The target was a bacterial HNH nuclease domain-containing protein.

Target sequence: MAFSEETIQQVWEKATPVAGNDPAVWRQDQCKAWIGRRFYGNRNSEYGWEIDHIVPVSKGGTDNLSNLRPLQWDNNASRQNDRLVCKITASGTHNTEK

Starting minibinder sequence: MKKEEADNEFRALYSKAYESAKNEKDFYKKAFDAAWEVAKKYNPEKAEEFRKELEERISEALEKGELFDILLRIVEDVLK

The two are predicted to dock like this:
Amino acid sequence: MAFSEETIQQVWEKATPVAGNDPAVWRQDQCKAWIGRRFYGNRNSEYGWEIDHIVPVSKGGTDNLSNLRPLQWDNNASRQNDRLVCKITASGTHNTEK
Amino acid sequence: MKKEEADNEFRALYSKAYESAKNEKDFYKKAFDAAWEVAKKYNPEKAEEFRKELEERISEALEKGELFDILLRIVEDVLK
């Protein structure tokens, strides 16, 4: 489902700012993986990220902002039994597998 | 570490390019210039070789959304 640019920006703003990094450009997801604002929907970059439904749509989750979180794309793909499994995390300026 | 310092410098300049760019073309030019400036600072001779490579590949990198990753790799490679 396509999200509006307003929703994408609001979800981005839920990601964790990191001291010394411009929060308009660089943040970390819940797994502490680097994500870059411009890389929304970009699975060709290690900094690519997607919007995840905390409660899946198949289980009645809505598109309310409270139900949306930003995840690095490989972390987003790593859900197991509706649980987030943090596969990717920051190492220096790069991401690495845990 | 010189690699981490170079990476952080590039990321900072990339962020300024993102914030200041007027459009997508202007952003890519500024991002390229940022990587170039960092590469020249750390290894000007090797940076010249990489400039030619990047100019040949920039259209492909833009189409695939790989520009930052390619530029970061170049910045890191000048330290090898």

Every structure and outcome here was computed with a prediction model rather than measured, and real binding may differ.

## Variant 1: N8->W

We began in the binder's first helix with N8->W, where the asparagine only grazed target T93. The variant ranked better and became the reference. The tryptophan lay against target W34, G92 and T93, so its broad ring probably helped by covering surface that asparagine had left open.

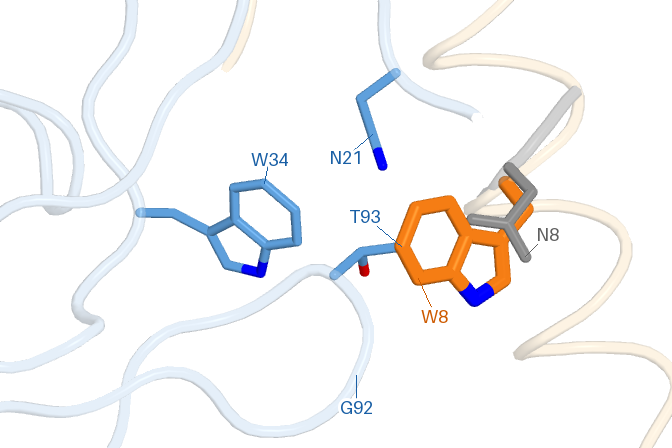
Binder mutation N8->W, with the old side chain in gray, the new one in orange, and target N21, W34, G92 and T93 in blue. Throughout, dashed lines are the polar contacts of just the one model drawn; only those that persist from model to model count as bonds in the text.

## Variant 2: D7->S/R11->M/W36->L

Next came D7->S/R11->M/W36->L. Binder D7 had hydrogen-bonded to target T93, while R11 rested on target W26 and W34 and hydrogen-bonded to N21 and the T93 backbone. Binder W36 had no lasting contact with the target.

The modelled interface improved, and all three mutations were carried forward. S7 still touched target T93, M11 nestled against W26, W34 and T93, and L36 stayed off the interface. An uncharged chain may have suited the target's tryptophans better, though no single mutation could be credited.

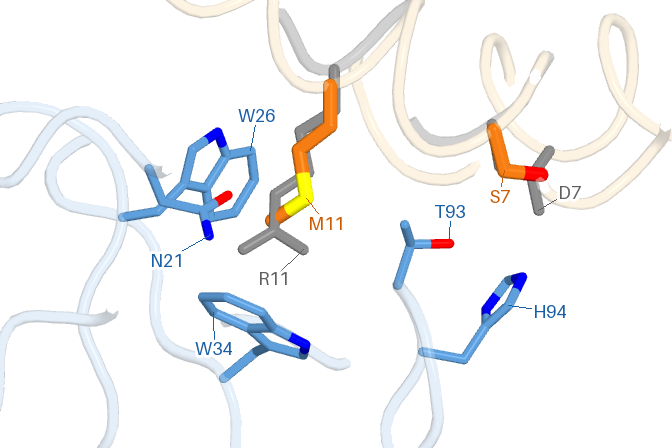
Binder D7->S/R11->M beside target N21, W26, W34, T93 and H94.

## Variant 3: E66->I

In the fourth helix, E66->I replaced a glutamate that leaned on target N44. This variant outperformed the reference by a wide margin in silico and took its place. Isoleucine reached target S45 as well as N44, and binder K64 gained contact with N44 and a backbone hydrogen bond to target N42, although binder F68 lost touch with target F39. The branched, nonpolar side chain probably seated this region more snugly against the target loop.

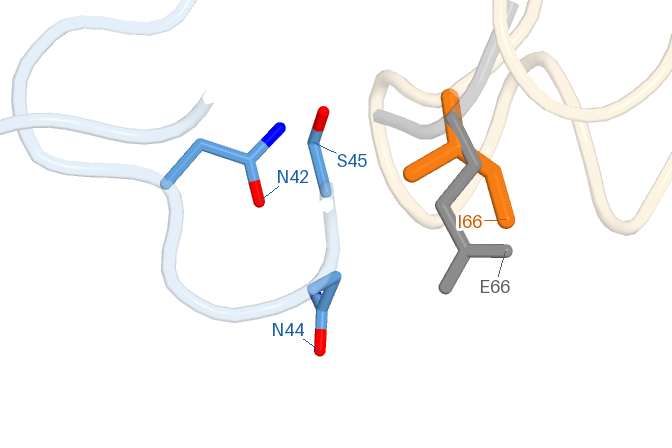
Binder E66->I near target N42, N44 and S45.

## Variant 4: D69->E

D69->E lengthened a side chain by one carbon. The aspartate had touched target S45 and Y47 and hydrogen-bonded to S45 and the backbone of E46, despite the nearby negative charge of E46.

Predicted binding was sharply reduced, and the reference stood. Glutamate kept the same hydrogen bonds and packing partners, so the contacts did not explain the drop. Perhaps the longer chain could make them only with strain.

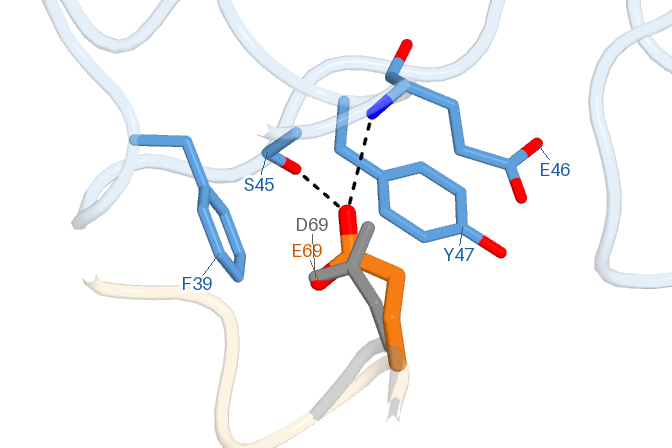
Binder D69->E with target F39, S45, E46 and Y47.

## Variant 5: E19->M/F68->N

What about E19->M/F68->N? Binder E19 had sat against the similarly charged target D22, and F68 against target W26 and Y47. The pair ranked far worse and was dropped.

M19 touched target A24 and V25, while N68 touched W26 and F39 but not Y47. Binder Y28 gained a hydrogen bond to target R38, and binder M11 lost target W34. A small polar amide among aromatic rings was a plausible cause, though its effect was not isolated.

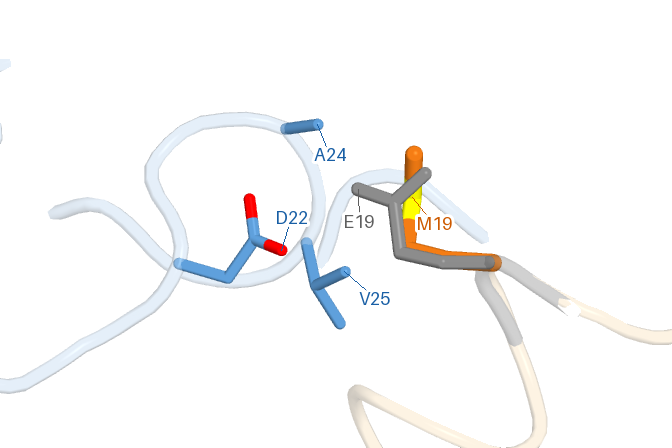
Binder E19->M beside target D22, A24 and V25.

## Variant 6: D69->T/L72->F/E76->R

D69->T/L72->F/E76->R altered one face of the fourth helix. D69 had engaged the target loop from S45 to Y47, while L72 and E76 touched target H94, E76 with a hydrogen bond.

The variant underperformed heavily in silico and was set aside. It could not be placed reliably on the target, leaving no new contacts to inspect. Losing the aspartate, adding bulk or reversing a charge could each have contributed.

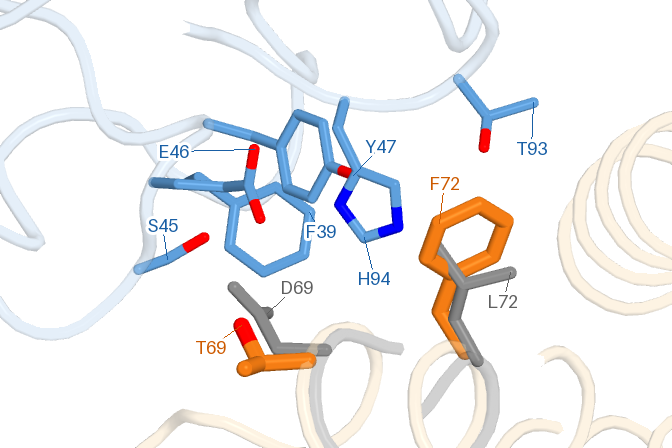
Binder D69->T/L72->F laid onto the reference pose, with target F39, S45, E46, Y47, T93 and H94.

## Variant 7: M11->S/D69->S

M11->S/D69->S put serine in place of both the methionine on target W26, W34 and T93 and the aspartate bonded to target S45 and E46. Predicted binding fell steeply, so the reference remained. No trustworthy bound arrangement emerged, and shortening both side chains may have weakened separate anchors at once.

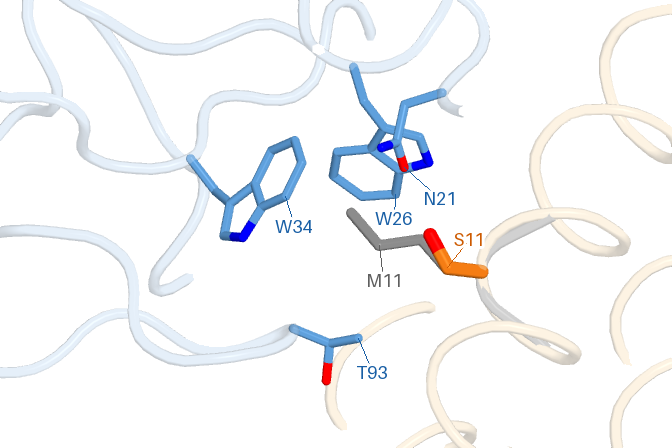
Binder M11->S superimposed on the reference pose, with target N21, W26, W34 and T93.

## Variant 8: F68->M/L72->I

With F68->M/L72->I, the residues replaced had touched target W26 and Y47, and target H94, respectively. The ranking was essentially unchanged, and neither mutation was kept. M68 contacted target W26, F39 and Y47, while I72 met T93 instead of H94. Flexible, nonpolar methionine could apparently stand in for the ring, at least in this pairing.

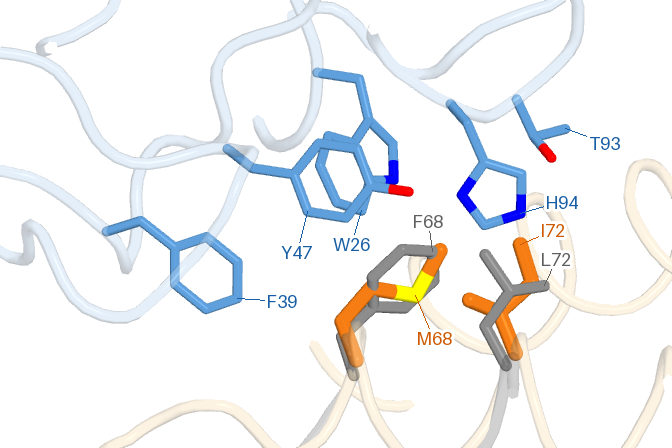
Binder F68->M/L72->I among target W26, F39, Y47, T93 and H94.

## Variant 9: M11->K/F68->L/E76->T

Then came M11->K/F68->L/E76->T. M11 had rested on target W26, W34 and T93, F68 on target W26 and Y47, and E76 on target H94. The modelled interface deteriorated greatly, and the reference held.

Yet K11 kept methionine's partners and hydrogen-bonded to target N21, L68 touched target W26, F39 and Y47, and T76 hydrogen-bonded to H94. Binder L72 also reached Y47. These contacts offered no clear explanation, although the cost of partly burying lysine's charge was one possibility.

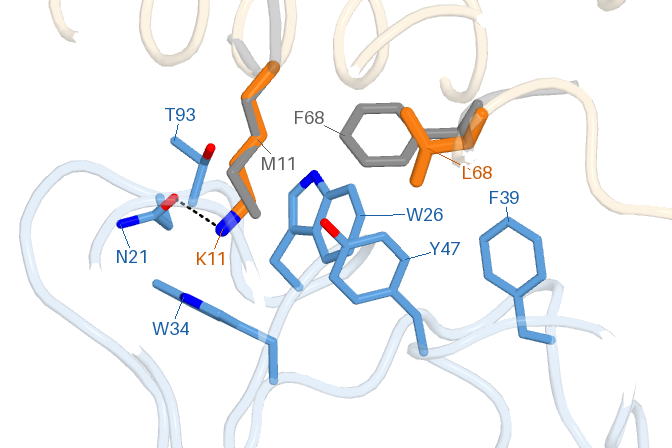
Binder M11->K/F68->L with target N21, W26, W34, F39, Y47 and T93.

## Variant 10: F27->L/L54->V

F27->L/L54->V took us to the middle helices, where F27 lay against target R38 and L54 made no persistent target contact. This variant outperformed the reference in silico and replaced it.

L27 still touched R38, and V54 stayed off the interface. Elsewhere, binder Y18 regained target R37, and binder F68 regained target F39. The smaller side chains may have let the helices settle differently, but their contributions could not be separated.

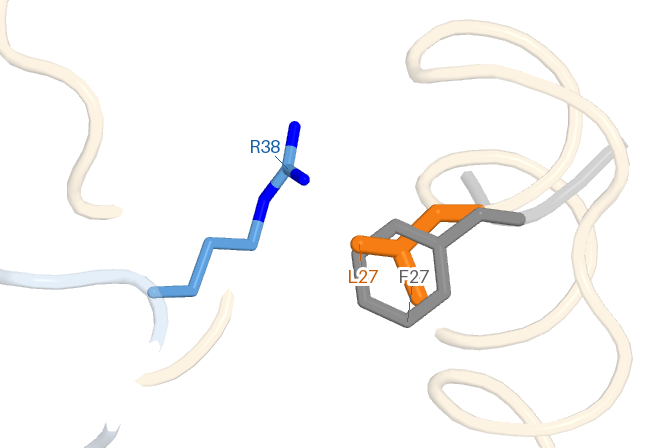
Binder F27->L next to target R38.

## Variant 11: G65->M/E76->H

G65->M/E76->H changed a loop glycine whose backbone hydrogen-bonded to target N42, along with the glutamate bonded to target H94. It ranked worse and was not retained.

M65 preserved the backbone bond, but H76 had no stable target contact. Binder R73 also lost H94, and binder E19 no longer rested on target D22. A looser hold on H94 may have mattered, as may the loss of glycine's flexibility.

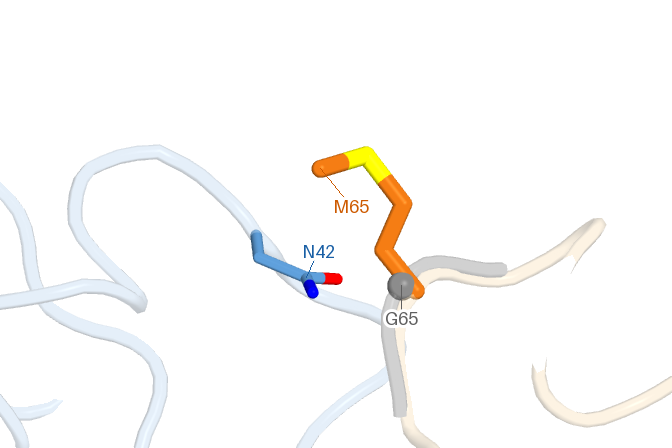
Binder G65->M next to target N42.

## Variant 12: Y14->I/S15->Y

Back in the first helix, we had Y14->I/S15->Y. Y14 had covered target V25 and W26, while S15 touched target D22 and V25 and hydrogen-bonded to W26. Predicted binding was much reduced, and the pair was discarded.

I14 scarcely reached W26. Y15 lay along target G20, N21 and D22 and hydrogen-bonded to their backbone, but binder M11, Y18 and E19 lost their packing against target W34, R37 and D22, respectively. The new bonds seemingly could not repay the disturbed fit around W26.

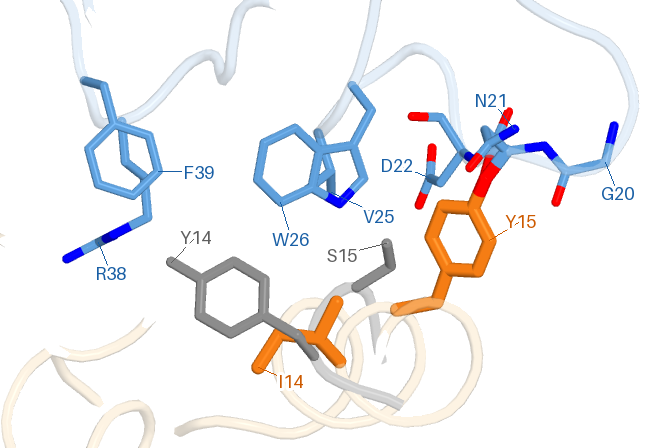
Binder Y14->I/S15->Y with target G20, N21, D22, V25 and W26.

## Variant 13: M11->V/R73->Y

M11->V/R73->Y replaced the methionine on target W26, W34 and T93, and an arginine that touched target H94 and formed a salt bridge with target E46. The variant ranked about level with the reference, which stayed.

V11 kept W26 and T93 but lost W34, while Y73 touched H94 and hydrogen-bonded to E46. Binder S15 lost target D22. In this combination, a smaller nonpolar residue seemed adequate at position 11.

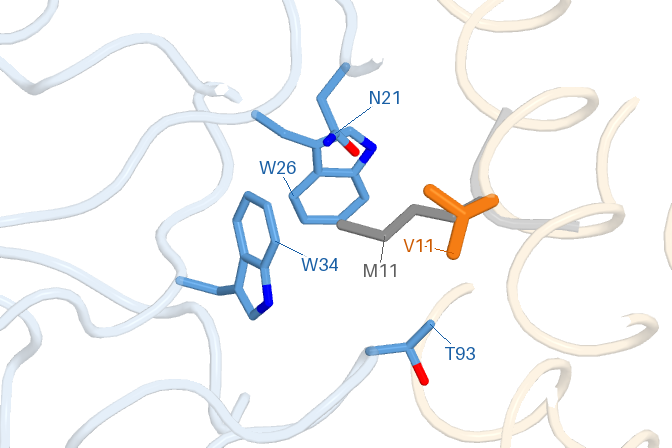
Binder M11->V beside target N21, W26, W34 and T93.

## Variant 14: R73->K

R73->K, on its own, exchanged the arginine on target E46 and H94 for another positive residue. Predicted binding was effectively unchanged, and arginine was retained. Lysine made no consistent target contact, which suggested that the salt bridge had contributed little.

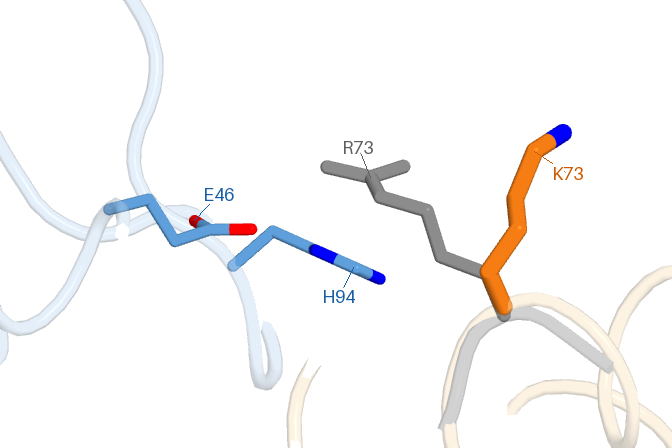
Binder R73->K with target E46 and H94.

## Variant 15: Y18->D

Y18->D put a small acid where tyrosine had lain across target V25, R37 and R38. The variant performed much like the reference in silico and was not adopted.

Aspartate still touched V25 and R38, adding a salt bridge and a backbone hydrogen bond to R38. However, binder E24 lost its own salt bridge to R38, and binder F68 lost target F39. The gains and losses probably cancelled.

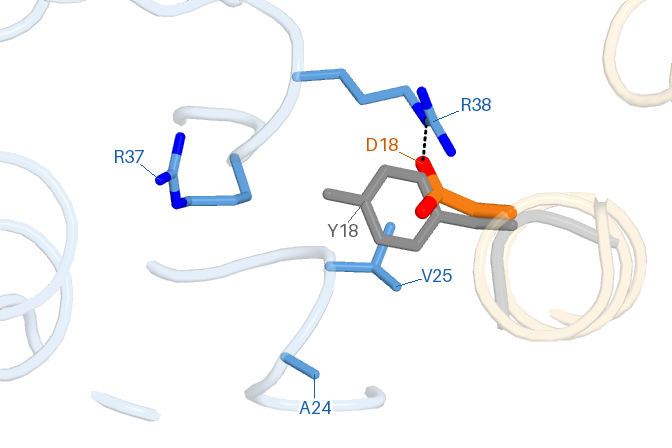
Binder Y18->D near target A24, V25, R37 and R38.

## Variant 16: E19->D/D69->S/R73->E

In E19->D/D69->S/R73->E, the old partners were target D22 for E19, target S45, E46 and Y47 for D69, and target E46 and H94 for R73. The variant ranked far below the reference and was left behind.

Its position on the target was too uncertain to read contacts from. Losing D69 was a likely factor, given its earlier replacements, and a new acid near target E46 may have added repulsion.

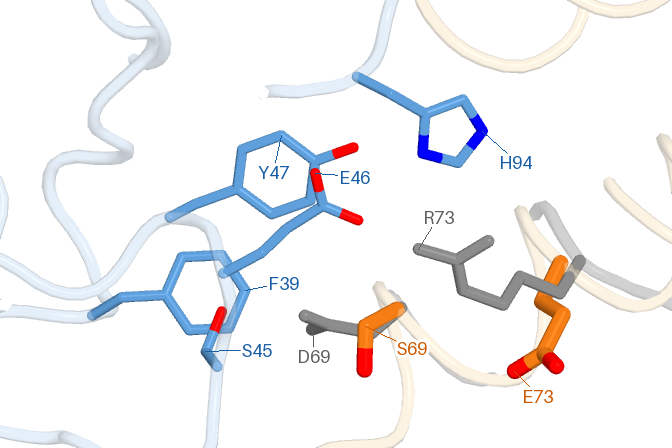
Binder D69->S/R73->E overlaid on the reference pose, with target F39, S45, E46, Y47 and H94.

## Variant 17: F68->Q

F68->Q replaced the ring that sat among target W26, F39 and Y47. The variant underperformed severely in silico, so phenylalanine stayed. No dependable complex was predicted, but here the loss belonged to a single mutation. Most likely, a polar amide was a poor match for this aromatic patch.

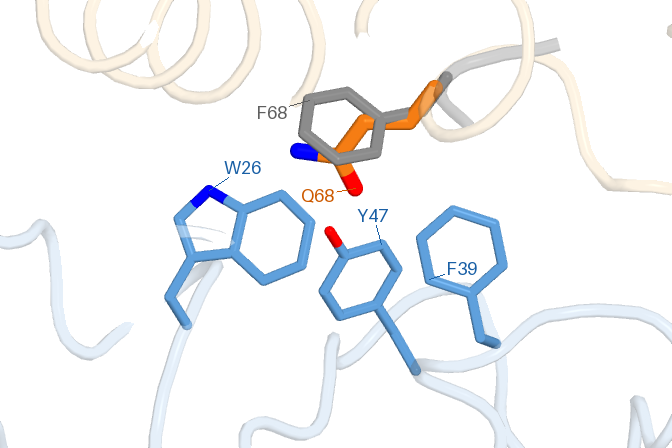
Binder F68->Q laid onto the reference pose, with target W26, F39 and Y47.

## What the predictions favored

The best design was variant 10, carrying D7->S/N8->W/R11->M/F27->L/W36->L/L54->V/E66->I. It ranked far better than the start, and its interface was predicted with confidence.

Final sequence: MKKEEASWEFMALYSKAYESAKNEKDLYKKAFDAALEVAKKYNPEKAEEFRKEVEERISEALEKGILFDILLRIVEDVLK

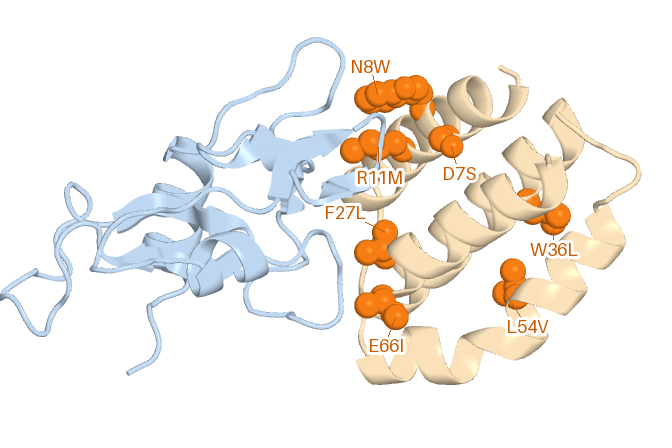
The whole final complex, with the target in pale blue, the binder in pale orange, and side chains that differ from the start as orange spheres.

So what did this target ask of a binder? Along the first helix, the predictions favored nonpolar cover for target W26, W34 and T93, with tryptophan at binder position 8 and methionine, or possibly valine, at 11. Binder Y14 and the small S15 completed the fit around target V25 and W26.

In the fourth helix, they favored isoleucine at 66 against target N44 and S45, and phenylalanine at 68 among target W26, F39 and Y47. Methionine was tolerated at 68, while leucine appeared only in a much poorer combination. At 69, the preference was for aspartate, hydrogen-bonded to target S45 and the E46 backbone: every variant that replaced it ranked far worse, even with glutamate.

Binder positions 18 and 73 were more forgiving, and making or losing a salt bridge there changed little. The clearest things to avoid for predicted binding were replacing D69 and putting a polar amide at 68. Less certainly, because the mutations came in groups, the predictions also disfavored serine or lysine at 11, moving bulk from 14 to 15, and giving up binder E76 beside target H94.